Design review of a minibinder against an Apibacter AhpC/TSA family protein

The target is an AhpC/TSA family protein from Apibacter, or possibly one domain of it.

Target sequence: MVKKIYSYLFLIFFNVIIGQALSVPSTKVIHDIKVITFSDLKNIIEDENDKFLVVNFWATWCMPCVVEIPSFMKINEKYKNNAGYKMILINLNPVKNIEFVKRFMRKYSISTDVYLLDDLENMEEWIPSIDPSWEGSIPATVFYKKGIKILFKEQVLNEKELDAIISSNVLTVQHSPEIPK

The site spans helices and loops. It combines nonpolar side chains (W61, M63, P94, F100, L120, M123) with polar and charged ones, including K96, N97, D118, E121, E124 and E135.

Starting binder sequence: DEAQELIEEVKKALEENPEVEKEFEVPSSKLEDFFNFLFIVSEEGNIEIAAKVFFRDGKTIAQVKFVKKEDQ

Here is the predicted structure of the unmutated complex.
């Protein structure tokens, strides 16, 4: 009769240990990715219409994309405190790979906003909408100044090329000021 | 299986060439599945991949270049 009571106590104790292990604090937010549609991407670009905006399309399976990421991050560090500049990365992996994409972002110290574009089945429609010369390869980078596309590059960009594009479009506008406390 | 068959074919071809190029007809409705397929081939095969998508005569064509990953 008493033996069944001990069995219940062991089960309760085991569940408490598992529950406590699951509550180990984690800082999950550093590399959260927002999943978006192409309509959402258009709105994001319009909302940044006061900036020189760099938009880069990439995927983890794209070796040339991976090779250019360190250069993009280094240049982003140079310009990130300039209020007239922003860089965003648009990931084209399937949404079911999002946890791998998050790990990839940590590995490569990706510090920009990153959005996963879950609209791959409509590429025939939205690719030409970005640029009519875009043949569908990545990496591809599009540049907006005051909401207007000024440049599209369907190629790897190195640090020197990317810096030249950004400095030509930001420094002519930017001469000042610190934001006061 | 399809990913494993492609991985074996590509690895054999890479023994003789520094890169291998293949073309796939991929309906627009299957592009998400196709990119997931490329993800599997890249990761499981340890193969570097670059893809270009063309819209030609109402068809979607993917040109995929395969390159052996450097040992690092």
């Amino acid at each position: 009769m008493v033996k069944k009571i001990y069995s219940y106590l062991f089960l309760i104790f085991f569940n408490v240990i598992i529950g406590q292990a699951l509550s180990v604090p984690s800082t999950k937010v550093i590399h959260d990715i927002k999943v978006i549609t192409f309509s959402d991407l258009k709105n994001i670009i319009e909302d940044e219409n006061d900036k020189f905006l760099v938009v880069n399309f990439w995927a983890t399976w794209c070796m040339p994309c991976v090779v250019e990421i360190p250069s993009f991050m280094k240049i982003n560090e140079k310009y990130k405190n300039n209020a007239g500049y922003k860089m965003i990365l648009i990931n084209l992996n399937p949404v079911k790979n999002i946890e791998f994409v998050k790990r990839f972002m940590r590995k490569y110290s990706i510090s920009t906003d990153v959005y996963l574009l879950d609209d791959l089945e409509n590429m025939e429609e939205w690719i030409p909408s970005i640029d009519p010369s875009w043949e569908g390869s990545i990496p591809a980078t599009v540049f907006y100044k005051k909401g207007i596309k000024i440049l599209f590059k369907e190629q790897v960009l190195n640090e020197k090329e990317l810096d030249a594009i950004i400095s030509s479009n930001v420094l002519t506008v930017q001469h000042s000021p610190e934001i006061p406390k | 299986d399809e990913a494993q068959e492609l991985i074996e074919e590509v690895k054999k071809a890479l023994e003789e060439n520094p890169e291998v190029e293949k073309e796939f007809e991929v309906p627009s409705s299957k592009l998400e599945d196709f990119f997931n397929f490329l993800f599997i081939v890249s990761e499981e095969g340890n193969i570097e991949i670059a893809a270009k998508v063309f819209f030609r005569d109402g068809k979607t064509i993917a040109q995929v270049k395969f390159v052996k990953k450097e040992d690092q």

This 72-residue minibinder meets the site with its second helix, at positions 28 to 43, and its second strand, at positions 48 to 55. All structures and outcomes here are computed predictions, and nothing has been measured. Mutations are always in the binder, and each variant is compared with the parent sequence, meaning the best design up to that point.

L38→M, in the helix, ranks worse. The leucine rests against target W61, and with methionine the complex cannot be modelled reliably. A branched leucine may fit the indole ring better than a longer, flexible chain does. L38 stays.

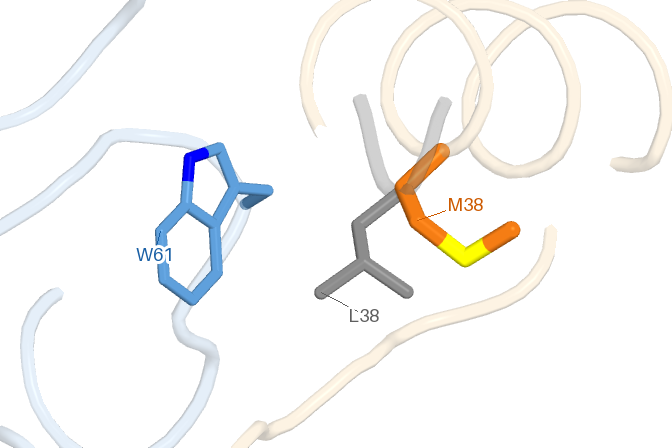
L38→M beside target W61, with the old side chain in gray, the new one in orange and the target in blue. Dashes in these pictures mark polar contacts in a single prediction; the discussion ignores those that don't recur across predictions.

E32→R is predicted to strengthen binding greatly. The glutamate, on the helix, touches target P94 and L120 but holds its negative charge close to target D118 and E121. Arginine forms salt bridges with those same acids, so the gain probably comes from turning repulsion into attraction. Binder F35 also picks up target L92. This variant becomes the parent sequence.

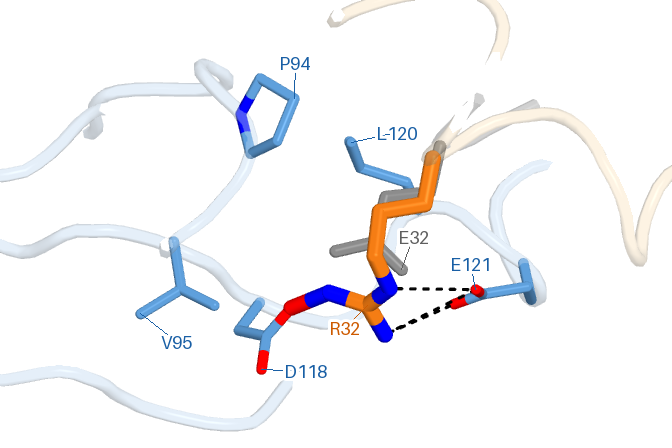
E32→R with target P94, D118, L120 and E121.

Together, F35→G and F39→L rank far worse. In the parent, F35 lies among target W61, L92, P94, L120 and M123, while F39 meets N97 and F100. The variant has no dependable placement on the target. Glycine removes a large nonpolar surface and tends to destabilize helices, but its effect cannot be separated from that of losing the ring at 39.

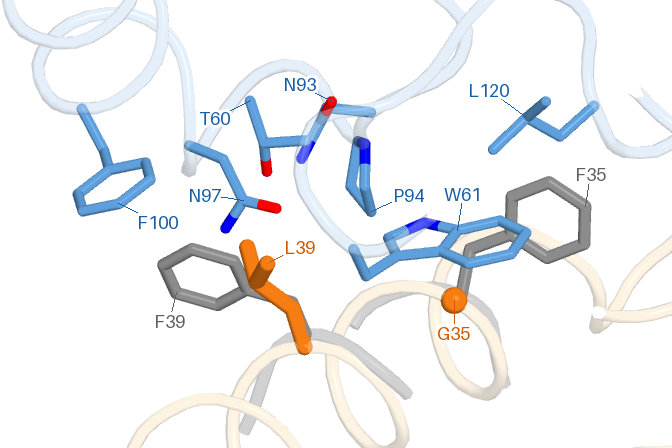
F35→G and F39→L overlaid on the earlier design's pose, near target W61, P94, N97, F100 and L120.

R32→K is predicted to weaken binding. Lysine keeps the positive charge and the bridge to target D118, but gives up the one to E121. Arginine's longer reach and broad guanidinium group seem better suited to spanning these acids, and R32 is retained.

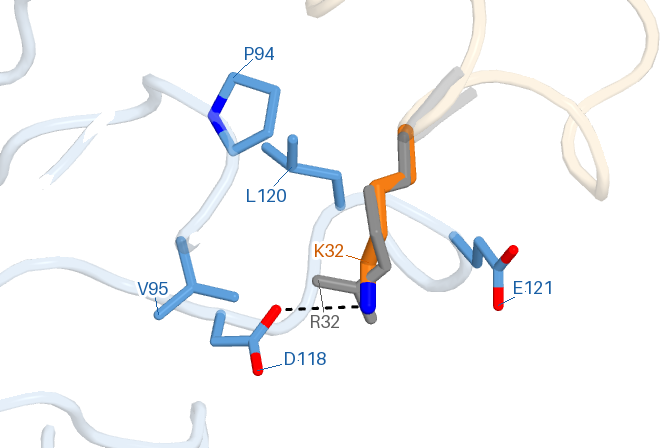
R32→K with target P94, D118, L120 and E121.

The helix variant with S29→K and N36→W ranks worse. Position 29 only grazes target E121 with either side chain. Tryptophan at 36 lies against target P94, K96 and N97 but lacks asparagine's hydrogen bond to N97. Elsewhere, binder F35 loses target L92, and binder S28 gains a hydrogen bond to E124. The missing N97 bond is a plausible cost, though neither mutation is tested alone.

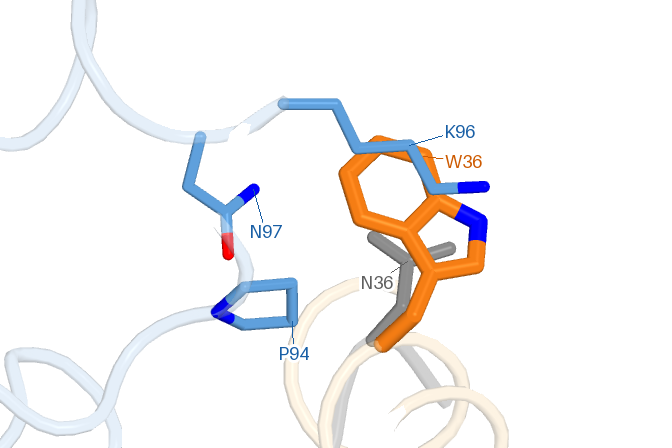
N36→W with target P94, K96 and N97.

Pairing L31→F with S42→T is predicted to weaken binding greatly. Both helix positions keep their target partners, L120 and M123 for 31 and W61 for 42, while the strand's contacts shift around target E135 and G136. The added bulk may disturb the fit, but the contacts do not explain so large a drop.

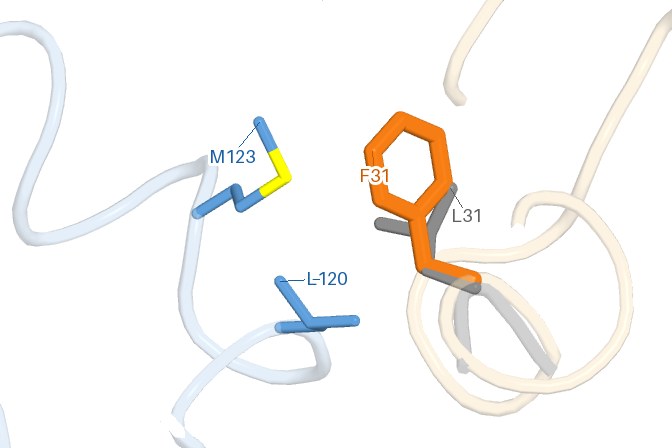
L31→F with target L120 and M123.

With N36→Q and E48→S, the design ranks far better. Glutamine preserves the contact with target K96 and the hydrogen bond to N97. On the strand, serine touches target M63 as glutamate did, and binder V53 gains contact with M123. A small, neutral residue may be easier to accommodate beside nonpolar M63, although this variant alone cannot assign the credit. Both mutations enter the parent sequence.

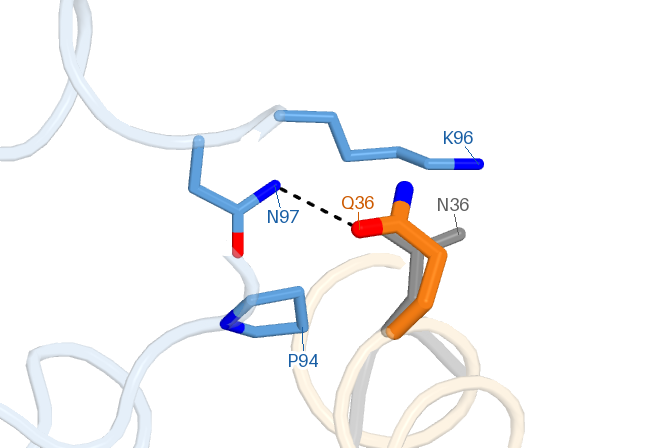
N36→Q with target P94, K96 and N97.

Q36→A combined with F39→M ranks far worse. Alanine touches target P94 in place of K96 and has no side-chain group to bond with N97. Methionine still reaches target N97 and F100, but has no aromatic ring. Despite small contact gains elsewhere, binder S42 and I49 lose target W61 and F35 loses L92, suggesting a change in seating that either mutation could cause.

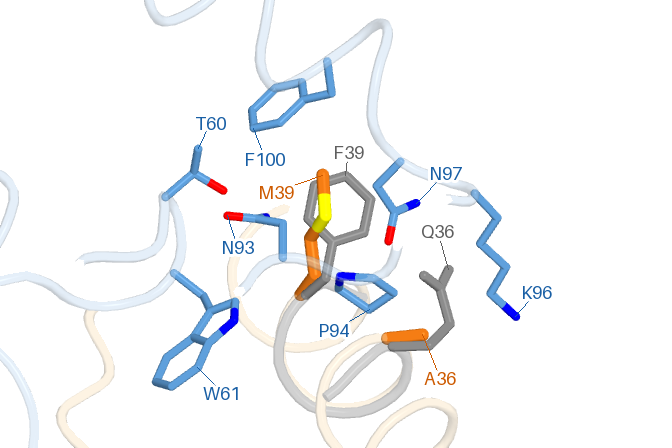
Q36→A and F39→M with target W61, P94, K96, N97 and F100.

Q36→N with L38→M is predicted to weaken binding sharply. Asparagine keeps the hydrogen bond to target N97, while trading K96 for P94. Methionine at 38 leaves target W61 and finds no stable partner, and binder L31, F35 and V53 also shed nonpolar contacts. Given its earlier result alone, L38→M is the likelier cause.

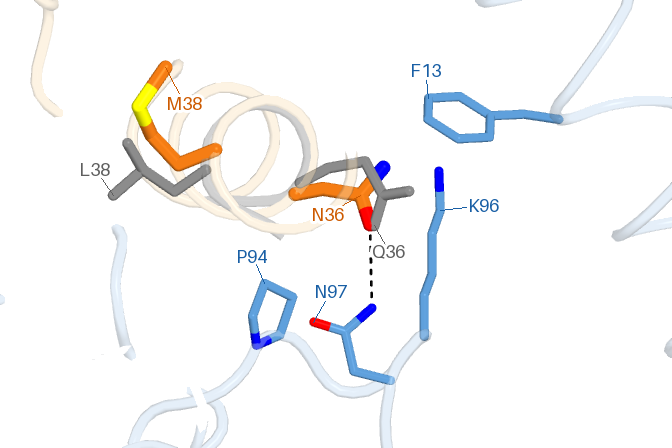
Q36→N and L38→M, with the old binder overlaid on the new pose and target F13, P94, K96 and N97 drawn.

Q36→N alone leaves the ranking essentially unchanged, and the parent sequence keeps Q36. Either amide sits against target K96 and hydrogen-bonds to N97. Their equivalence points to L38→M as the source of the preceding loss, and to E48→S as the source of the earlier large gain.

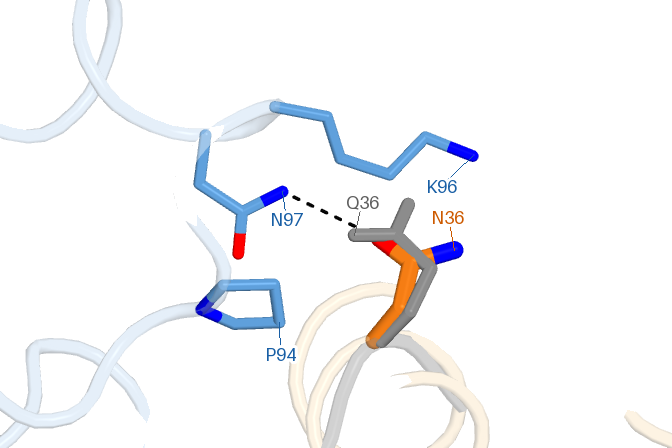
Q36→N with target P94, K96 and N97.

Q36→N together with S48→G is predicted to strengthen binding. Position 36 keeps its contacts, and since that exchange is neutral alone, the gain appears to belong to glycine. G48 hardly reaches target M63, but V67 on the binder's third strand now meets it, while V53 loses target M123. Removing the side chain may let the valine and methionine come together. The parent sequence takes both mutations.

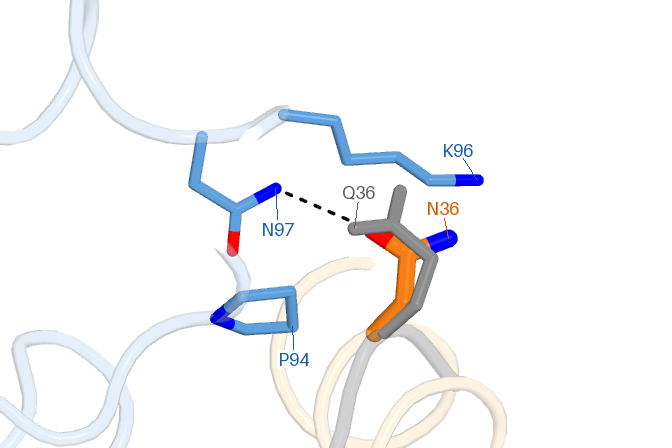
Q36→N beside target P94, K96 and N97.

A variant carrying L38→W and K68→L ranks far worse. In the parent, L38 contacts target W61, and K68, in a loop, only brushes M63. The mutated complex is too uncertain for its contacts to be read. Tryptophan may crowd W61, which would fit the poor tolerance of methionine at 38, but K68→L could also contribute.

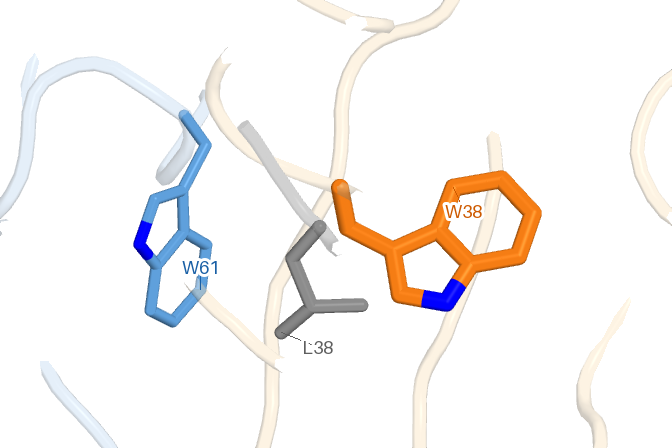
L38→W overlaid on the earlier design's pose, beside target W61.

F39→I plus F55→W is predicted to weaken binding by a wide margin. Isoleucine on the helix loses target F100, touching W61, P94 and N97. Tryptophan on the strand keeps target M123 and E124 and adds I127. Meanwhile, binder L31, F35 and S42 lose target M123, L92 and W61 respectively. The new contacts apparently fail to make up for the disturbed helix packing, though neither mutation can be singled out.

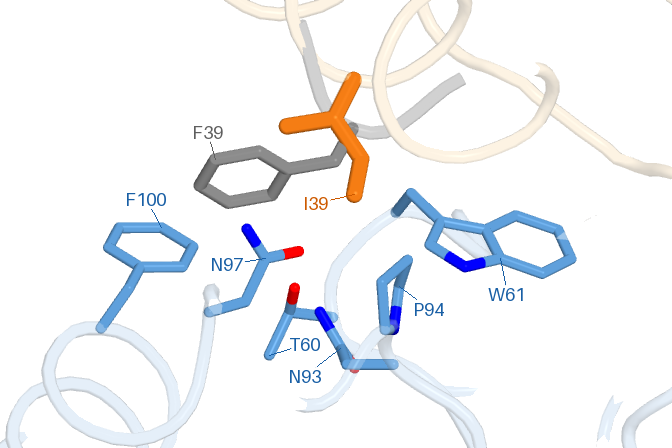
F39→I with target W61, P94, N97 and F100.

On the strand, A51→Y with V53→H ranks worse. Tyrosine stays against target W61. Histidine touches target M123 and G136, but the backbone hydrogen bond between position 53 and G136 disappears, as does binder F55's contact with M123. One or both larger side chains may push the strand out of position.

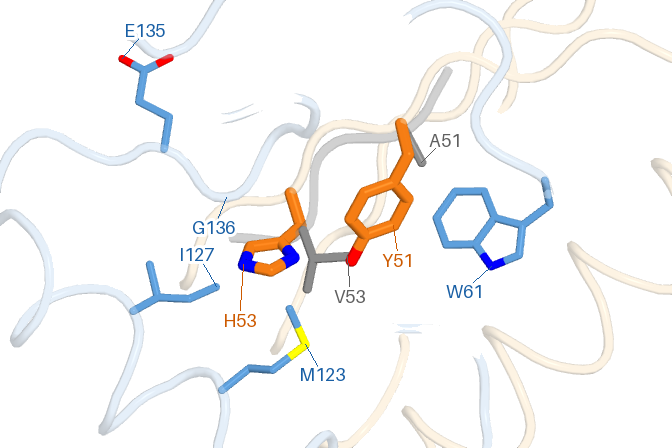
A51→Y and V53→H with target W61, M123, I127, E135 and G136.

S28→N makes no appreciable difference to predicted binding. The serine, on the helix, only skims target E121 and E124, whereas asparagine hydrogen-bonds to E124. Binder L31 and R32 gain contacts nearby, but F35 loses target L92. These changes may offset each other, and a peripheral hydrogen bond must compete with water. The parent sequence keeps S28.

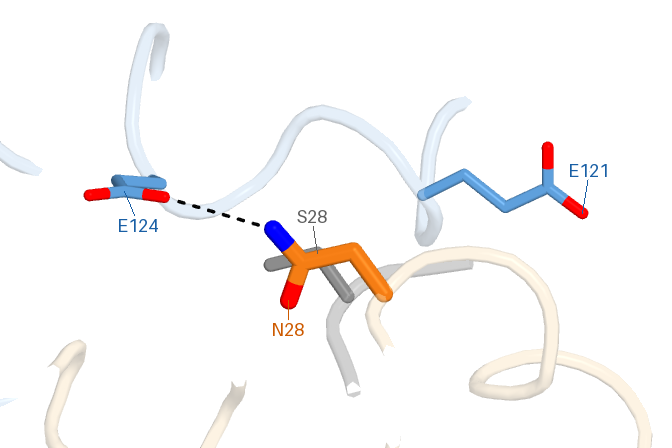
S28→N with target E121 and E124.

The best design overall is the parent sequence produced by Q36→N and S48→G. Because position 36 has returned to asparagine, it differs from the start only by E32→R and E48→G. It ranks far better than the start, and its interface is predicted with confidence.

Final binder sequence: DEAQELIEEVKKALEENPEVEKEFEVPSSKLRDFFNFLFIVSEEGNIGIAAKVFFRDGKTIAQVKFVKKEDQ

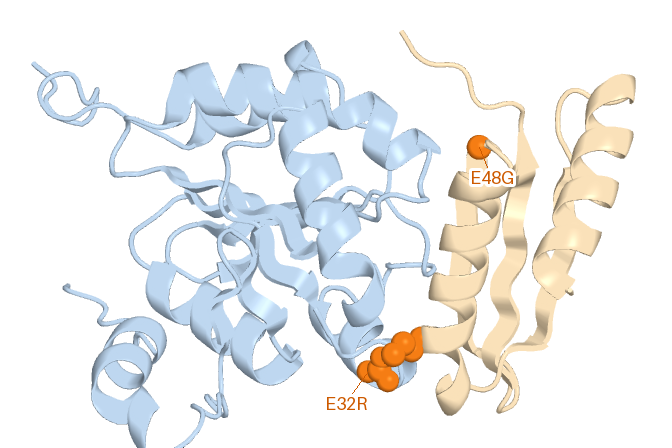
The whole final complex, with the target in pale blue, the binder in pale orange and the side chains that differ from the start as orange spheres.

For this target, the predictions favor a helix with arginine at 32, facing target D118 and E121, where lysine does less well and glutamate much less well. They favor keeping the nonpolar face of L31, F35, L38 and F39 against target W61, P94, F100, L120 and M123. Leucine at 38 has direct support, while the case for the others rests on paired mutations. Position 36 accepts asparagine or glutamine, each able to hydrogen-bond to target N97, and position 28 accepts serine or asparagine.

Along the strand, the predictions favor a small, uncharged residue at 48 beside target M63, with glycine the best of those tried. The modelled strand is held by backbone hydrogen bonds from binder I49 to target M63 and from V53 to G136, and by a salt bridge from binder K52 to target E135. The changes to avoid are an acid at 32, replacement of L38 and, on the evidence of paired mutations, loss of the rings at 35 and 39 or extra bulk at 31, 42, 51, 53 and 55.